A helical minibinder against a bacterial metal-sulfur cluster assembly factor

Target sequence: MANPTSEVIYDALTAVMDPELNLNIVDLGLIYDVKVDEKNEAHVIMTLTSMGCPMGQSIAKDVEQATLGIEGVKDVLVEVTFEPPWNMNMMSDFAKDALGIN

Starting binder, 91 residues: SPSPRAILEEYRRFVRIMVEAVRDLLERARRKANSGKDWVQRAYAKQHAWLIYELNVLIEAVREARERDPEHAADYEEFERTLRELLELLR

Predicted structure:
């Protein structure tokens, strides 16, 4: 069986979309870190653009499902944090262009 | 601007999301209760606190939406009741 890497997980997470911005969450800079341990259990540390929006729970669920769908991943813990707070400089150049920030 | 029915359905979706989020947290926390990893317990505590925060924000939003839309008051009352039940589960 393949041993999943953080890079494989990051790539899979490009399929997870923010429904308000219609951009994937990796381009939005919402994924702070991805770790996979020796038991192939993943830990995804992410943020959201806003703390009080219920859609954030839906996005976190999508992250969980996308990560669990990768061959070899045994379990995942998705941790949502607001430290450090997200800011627009965390977005990729593509996302900034799409939102008209550049 | 969205219609009153569109706003109602958006809040219905939010309530559904919160029901699933609370259920999922409680199930995962029970399954991982004896993991022995401090950071896992701290992460669940953080998610628990975040859920309580979101539930309180949403309850207030639902109460305000009810005031603006008397035609659907019964639906918003049911939403609030459900959200308050979720808060009780997290105590």
């Amino acid at each position: 069986m393949a041993n999943p890497t953080s890079e494989v997980i990051y790539d899979a997470l490009t399929a997870v979309m923010d429904p308000e911005l219609n951009l994937n969450i990796v381009d939005l800079g919402l994924i702070y870190d991805v770790k996979v341990d020796e038991k192939n259990e993943a830990h995804v540390i992410m943020t959201l653009t806003s703390m009080g929006c219920p859609m954030g729970q839906s996005i976190a669920k999508d992250v969980e499902q996308a990560t669990l769908g990768i061959e070899g991943v045994k379990d995942v813990l998705v941790e949502v944090t607001f430290e450090p707070p997200w800011n627009m400089n965390m977005m990729s150049d593509f996302a900034k262009d799409a939102l008209g920030i550049n | 601007s969205p219609s009153p029915r569109a706003i109602l359905e958006e809040y219905r979706r939010f309530v559904r999301i919160m029901v699933e989020a609370v259920r999922d947290l409680l199930e995962r926390a029970r399954r991982k209760a004896n993991s022995g990893k401090d950071w896992v317990q701290r992460a669940y505590a953080k998610q628990h606190a975040w859920l309580i925060y979101e539930l309180n924000v949403l309850i207030e939003a639902v109460r305000e939406a009810r005031e603006r839309d008397p035609e659907h008051a019964a639906d918003y009352e049911e939403f609030e009741r459900t959200l308050r039940e979720l808060l009780e589960l997290l105590r």

The site on the assembly factor combined a largely nonpolar patch from Met51 to Gly56, a helix bearing Gln57, Lys61 and Glu64, and a strand from Asp75 to Thr81. Two binder helices lay across it. All structures were predicted, and the binding verdicts were computed from them, not measured. Each variant was made from, and compared with, the best design so far, called the template.

The first variant changed Val40 to Thr, Tyr44 to Trp and Leu51 to Lys, and the model rated it far less likely to bind. Tyr44 had rested on the target's Leu77, Val40 had grazed it, and Leu51 had lain against the target's Gln57. The variant could not be placed reliably. Burying a charge at position 51 may have been costly, though the replacements were not separated.

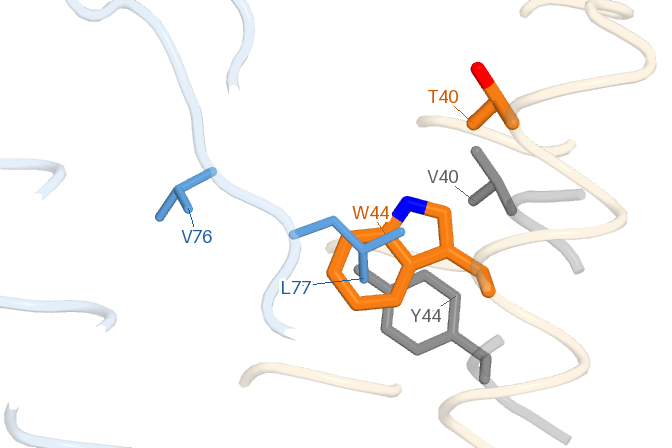
Tyr44 to Trp and Val40 to Thr near the target's Val76 and Leu77, with old side chains gray, new ones orange and target residues blue. The close-ups each come from a single predicted structure, whose polar contacts are dashed; a bond that most other predictions lack is treated as absent in the text.

Replacing Glu20 with Lys and Arg28 with Tyr also made predicted binding far less likely. Glu20 had formed a salt bridge with the target's Lys61, while Arg28 had paired with its Glu64 and hydrogen-bonded to its Val76 backbone. No dependable complex emerged, plausibly because one charge was reversed and the other removed.

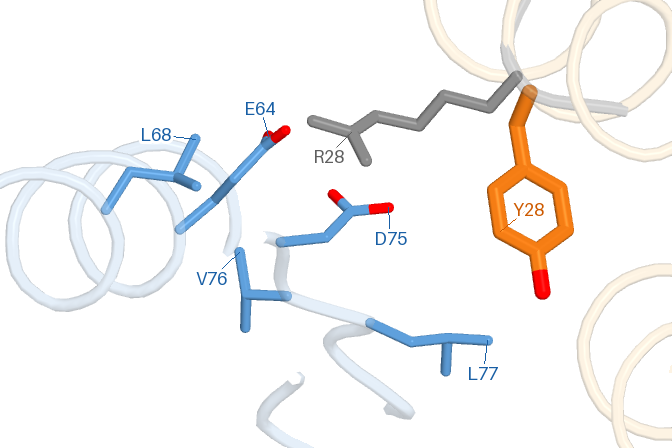
Arg28 to Tyr, laid onto the template's pose, near the target's Glu64, Asp75 and Val76.

With Glu20 changed to Arg and Glu54 to Tyr, the design was much less likely to bind, by the model. Its position on the target became uncertain. A positive side chain again replaced the partner of the target's Lys61, and a bulky ring replaced a glutamate that had hydrogen-bonded to the target's Gln57. Either could have been responsible.

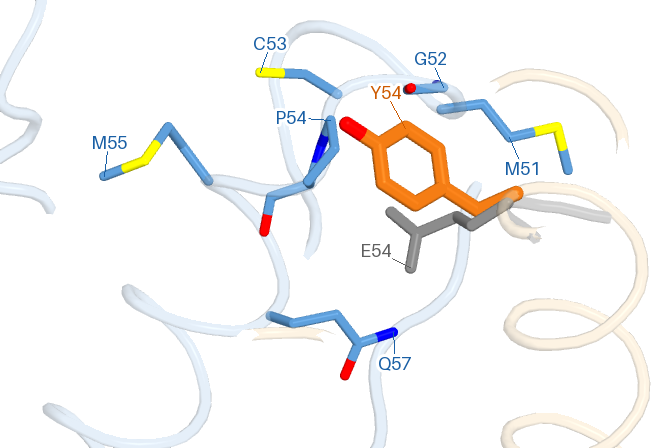
Glu54 to Tyr, laid onto the template's pose, beside the target's Met51 to Met55 and Gln57.

Asp24 to Ile, together with Leu51 to Val, lowered the modelled likelihood of binding. Ile24 still touched the target's Lys61 but could not form the aspartate's salt bridge, and the shorter Val51 hardly reached the target's Gln57. New packing by the binder's Met18 and Glu20 apparently did not compensate.

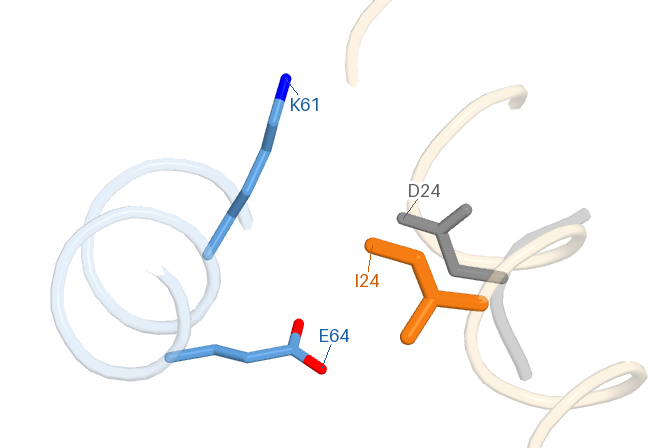
Asp24 to Ile beside the target's Lys61 and Glu64.

A variant changing Lys32 to Asp and Ala43 to Gly was judged far less likely to bind. The model found no settled arrangement for it. Lys32 had paired with the target's Asp75, which an aspartate would be expected to repel. Glycine removed the methyl group that had touched the target's Leu77 and Glu79, and may also have loosened the helix.

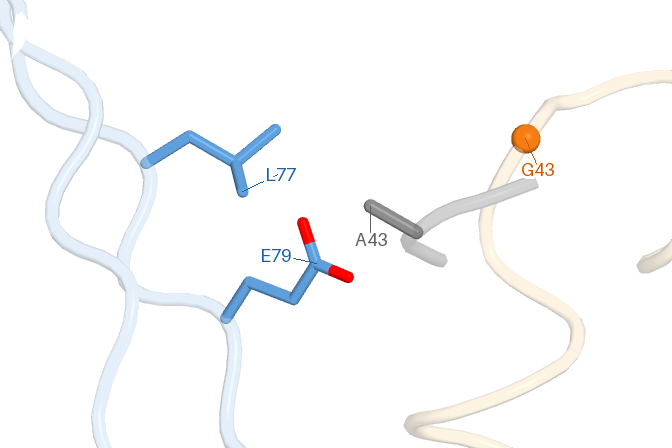
Ala43 to Gly, laid onto the template's pose, near the target's Leu77 and Glu79.

Changing Lys32 to Pro, Leu51 to Gln and Glu54 to Met left the design far less likely to bind in the prediction. No reliable complex was obtained. Proline tends to disrupt helices and could not pair with the target's Asp75, while the other replacements altered side chains that had met its Gln57. The starting design remained the template.

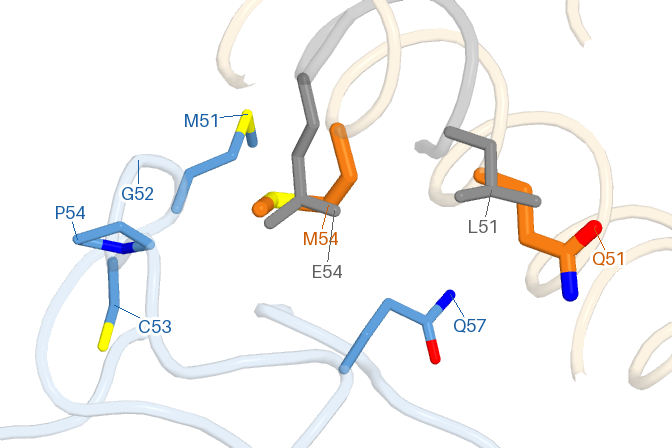
Glu54 to Met and Leu51 to Gln beside the target's Met51 to Pro54 and Gln57.

Asn34 to Asp and Ala43 to Trp gave a variant that the model found more likely to bind. Trp43 kept the alanine's contacts with the target's Leu77 and Glu79 and added a hydrogen bond to its Val78 backbone. The binder's Lys32 gained contacts with the target's Glu41 and Leu77, while Tyr44 and Lys46 lost their hold on the strand. Loop position 34 had no lasting target contact, so the broad indole ring was the likelier, though unproven, cause. This variant became the template.

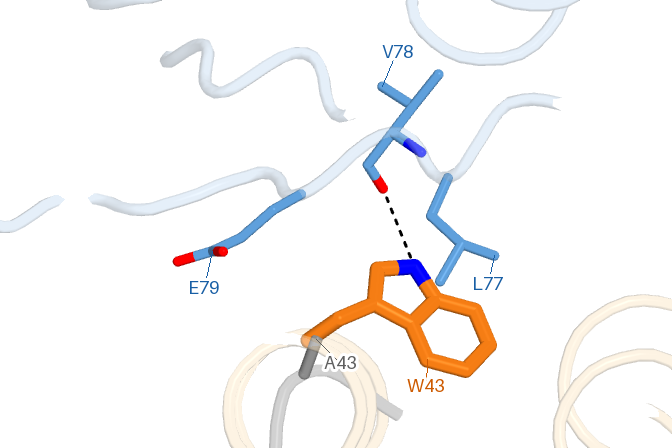
Ala43 to Trp against the target's Leu77, Val78 and Glu79.

Arg28 to Ser, made alone, left the binder far less likely to bind, by the model. In this template the arginine had bridged the target's Glu64 and Asp75 and hydrogen-bonded to its Val76 backbone. The serine variant had no well-defined placement, suggesting that this acidic region called for both reach and positive charge.

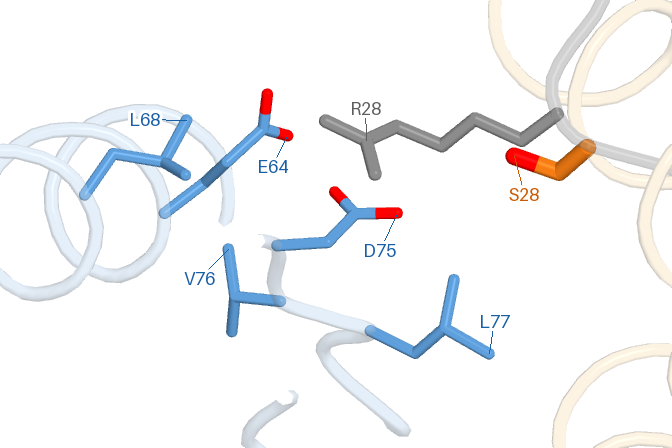
Arg28 to Ser, laid onto the template's pose, near the target's Glu64, Asp75 and Val76.

The single replacement of Glu54 with Thr made binding more likely in the model. The binder gave up a hydrogen bond to the target's Gln57, and the threonine settled against the target's Pro54. The binder's Met18 regained contact with that proline and Lys46 recovered a salt bridge to the target's Glu79, although Arg42 lost its own. A compact, uncharged side chain probably suited the nonpolar patch better than a carboxylate. Thr54 was carried forward.

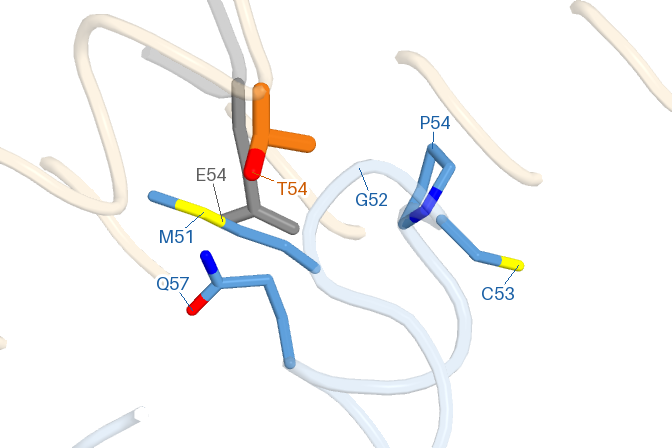
Glu54 to Thr beside the target's Met51 to Pro54 and Gln57.

Arg66 to Ala left the predicted likelihood of binding essentially unchanged. Neither side chain engaged the target consistently, and the replacement was not kept.

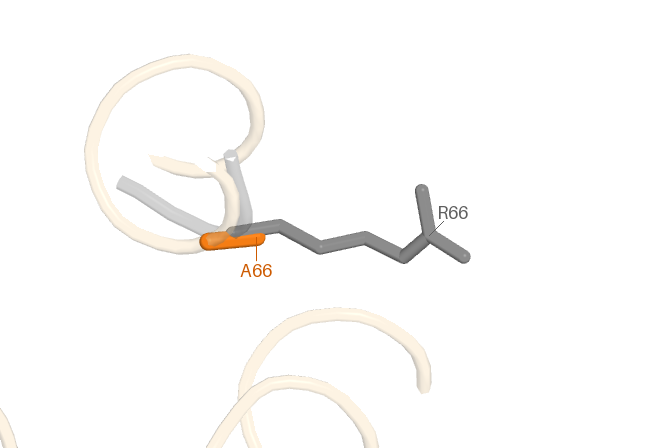
Arg66 to Ala, with no target residue close enough to be drawn.

When Val40 was changed to Tyr, Arg42 to Tyr and Thr54 to Leu, the model considered binding far less likely. Leu54 spread across the target's Gly52, Cys53 and Pro54, but the tyrosines made little or no contact. The salt bridges from the binder's Arg28 to the target's Asp75, and from Lys46 to the target's Glu79, disappeared. The larger side chains may have shifted the binder on the site.

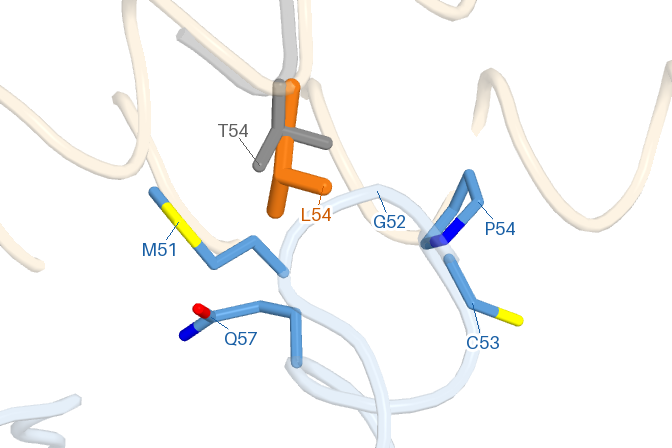
Thr54 to Leu beside the target's Gly52, Cys53 and Pro54.

With only Gln47 changed to Glu, the design was less likely to bind, by the model. Glutamine had lain against the target's Glu79 and hydrogen-bonded to its Val80 backbone, whereas glutamate only brushed the strand. The binder's Arg28 also lost its links to the target's Asp75 and Val76. Though similar in shape, glutamate lacks the amide's hydrogen-bond donor and was probably unwelcome beside another acid.

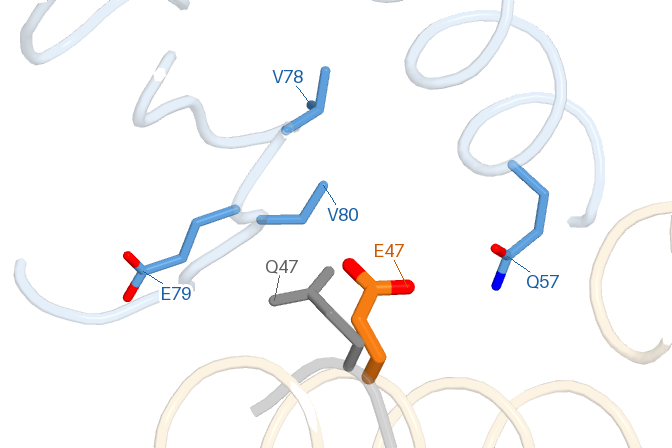
Gln47 to Glu near the target's Val78, Glu79 and Val80.

Asp24 to Trp and Leu58 to Thr together made the design far less likely to bind in the calculation. No trustworthy complex was produced. The pair removed the aspartate that had bridged to the target's Lys61 and the leucine that had covered its Pro54, and either loss could have mattered.

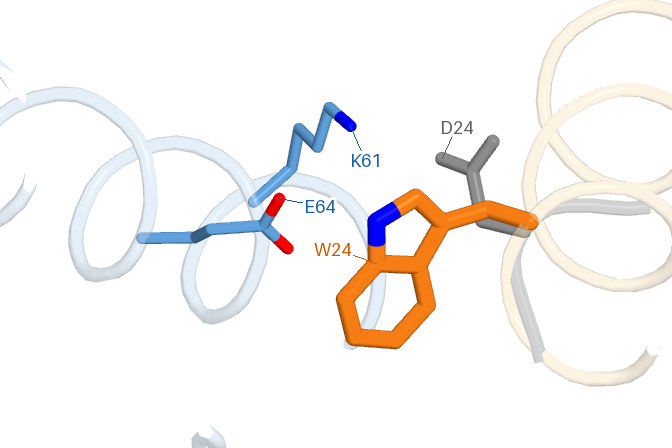
Asp24 to Trp, laid onto the template's pose, near the target's Lys61 and Glu64.

The model rated a variant with Ile17 changed to Leu and Leu51 to Val as less likely to bind. Position 17 moved its contact from the target's Gln57 to its Ser58, while Val51, like the leucine in this template, only skimmed that glutamine. The binder's Glu20 gained a salt bridge with the target's Lys61, so the contacts offered no clear explanation.

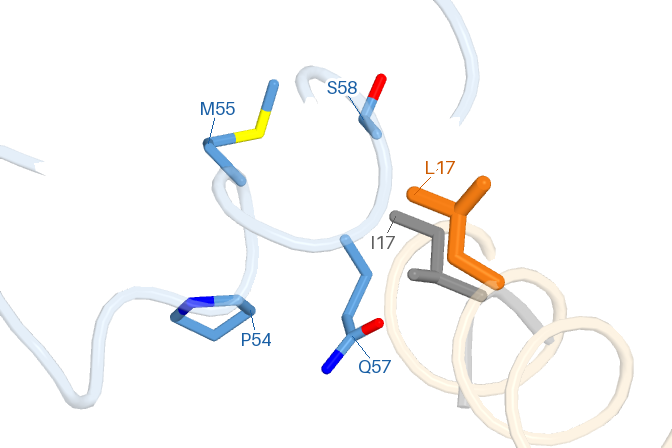
Ile17 to Leu near the target's Gln57 and Ser58.

Leu51 to Ala, on its own, made predicted binding far less likely. The variant could not be positioned with any certainty, although the leucine had made only glancing contact with the target's Gln57. That contact hardly explained the result. Leu51 may instead have supported neighbouring side chains or the packing of the binder's helices.

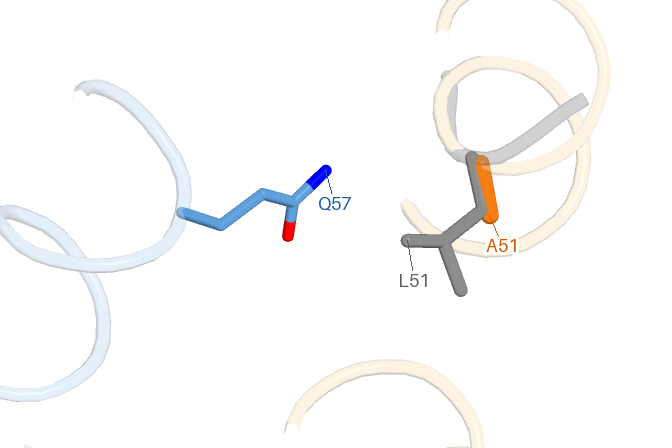
Leu51 to Ala, laid onto the template's pose, near the target's Gln57.

Changing Arg28 to Lys, Tyr44 to Leu and Ala65 to Gln produced a design more likely to bind, by the model. Lys28 retained the salt bridge to the target's Glu64 and the contact with its Leu77, but lost the links to its Asp75 and Val76 and approached its like-charged Lys61. Positions 44 and 65 had no regular target contact before or after. Elsewhere, the binder's Trp43 gained packing on the target's Val78, and its Val57 on the target's Gly52. A subtle reseating may have helped, but no single replacement could be credited. All three entered the template.

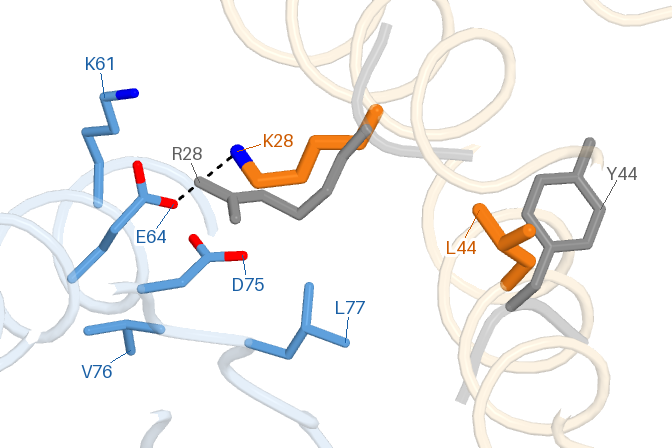
Arg28 to Lys and Tyr44 to Leu near the target's Lys61, Glu64, Asp75 and Leu77.

After Val57 was replaced with Glu, modelled binding was about as likely as before. The glutamate largely gave up the valine's contact with the target's Gly52, which suggested that this contact contributed little. The template kept valine.

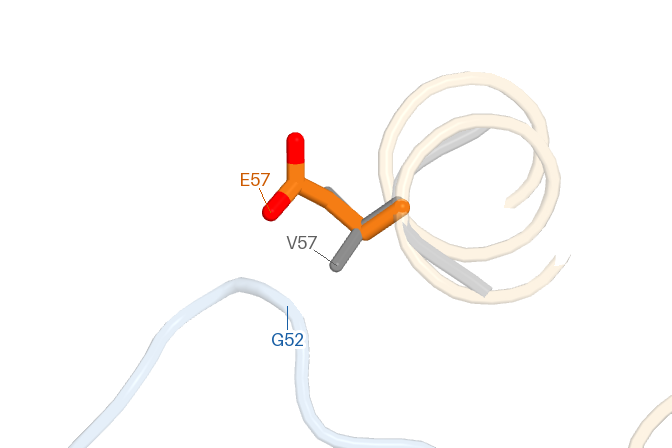
Val57 to Glu beside the target's Gly52.

Met18 to Leu, Lys46 to Thr and Glu71 to Arg made no appreciable difference to the predicted chance of binding. Leu18 covered the target's Pro54 and Gln57 as methionine had, and position 71 stayed clear of the target. Thr46 lost the salt bridge to the target's Glu79, which appeared dispensable in this combination. None was retained.

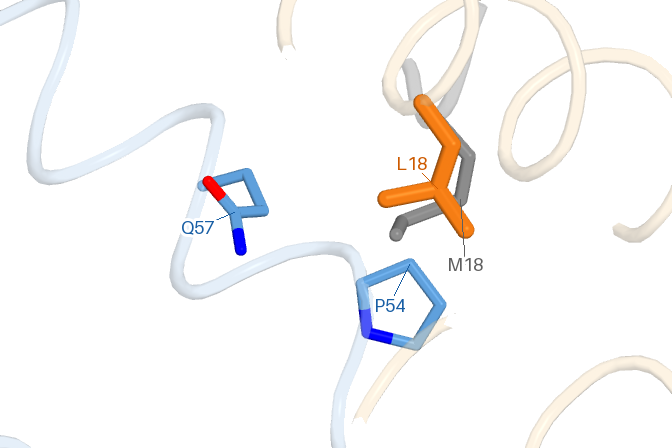
Met18 to Leu against the target's Pro54 and Gln57.

With Phe14 changed to Ile and Leu51 to Met, the model found the design far less likely to bind. Phenylalanine had covered the target's Pro54 and Met55, but isoleucine scarcely reached the proline. Although Met51 of the binder made fuller contact with the target's Gln57, Met18 left the target's Pro54 and Asp24 lost its bridge to the target's Lys61. Losing the aromatic ring may have unseated the first helix, though that replacement was not tested alone.

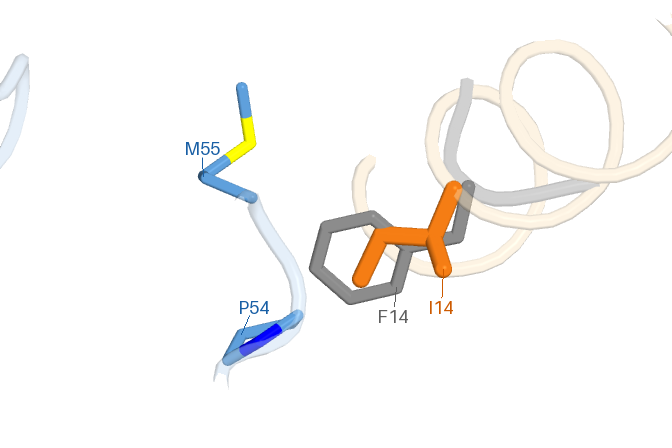
Phe14 to Ile near the target's Pro54 and Met55.

The best design overall carried Lys28, Asp34, Trp43, Leu44, Thr54 and Gln65. By the model, it was far more likely to bind than the starting design, and its interface was predicted with confidence.

Final binder: SPSPRAILEEYRRFVRIMVEAVRDLLEKARRKADSGKDWVQRWLAKQHAWLIYTLNVLIEAVREQRERDPEHAADYEEFERTLRELLELLR

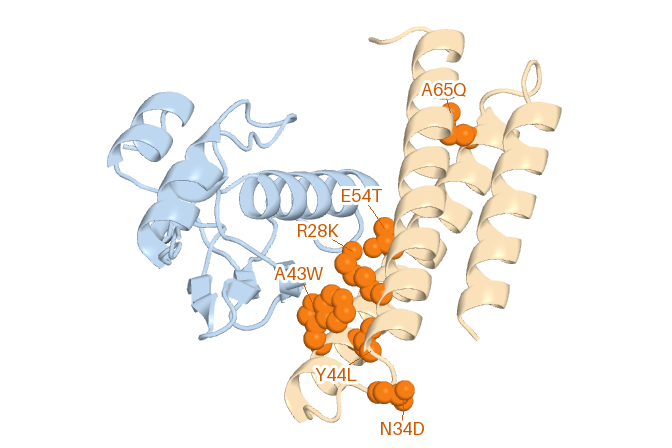
The final complex, with the target pale blue, the binder pale orange and side chains that differ from the start shown as orange spheres.

Against this target, the predictions favored nonpolar cover around its Pro54 and Met55, supplied by the binder's Phe14, Met18 and Leu58, with a compact threonine at position 54. Trp50, never varied, lay among the target's Leu48, Gly56, Gln57, Val80 and Phe82 and hydrogen-bonded to its Met51 backbone. Along the target's strand, the favored designs had tryptophan at 43 and a neutral amide at 47, both hydrogen-bonding to backbone. They also matched charges, with Asp24 facing the target's Lys61, a long basic side chain at 28 facing its Glu64, and Lys32 facing its Asp75.

Single replacements argued against serine at 28, an acid at 47 or 54, and alanine at 51, where every variant lacking leucine fared worse. Combined replacements cautioned, less firmly, against positive charge at 20, longer side chains in place of Thr54, and loss of the ring at 14 or the charges at 24 and 32. Positions 57 and 66 appeared tolerant of the changes tried.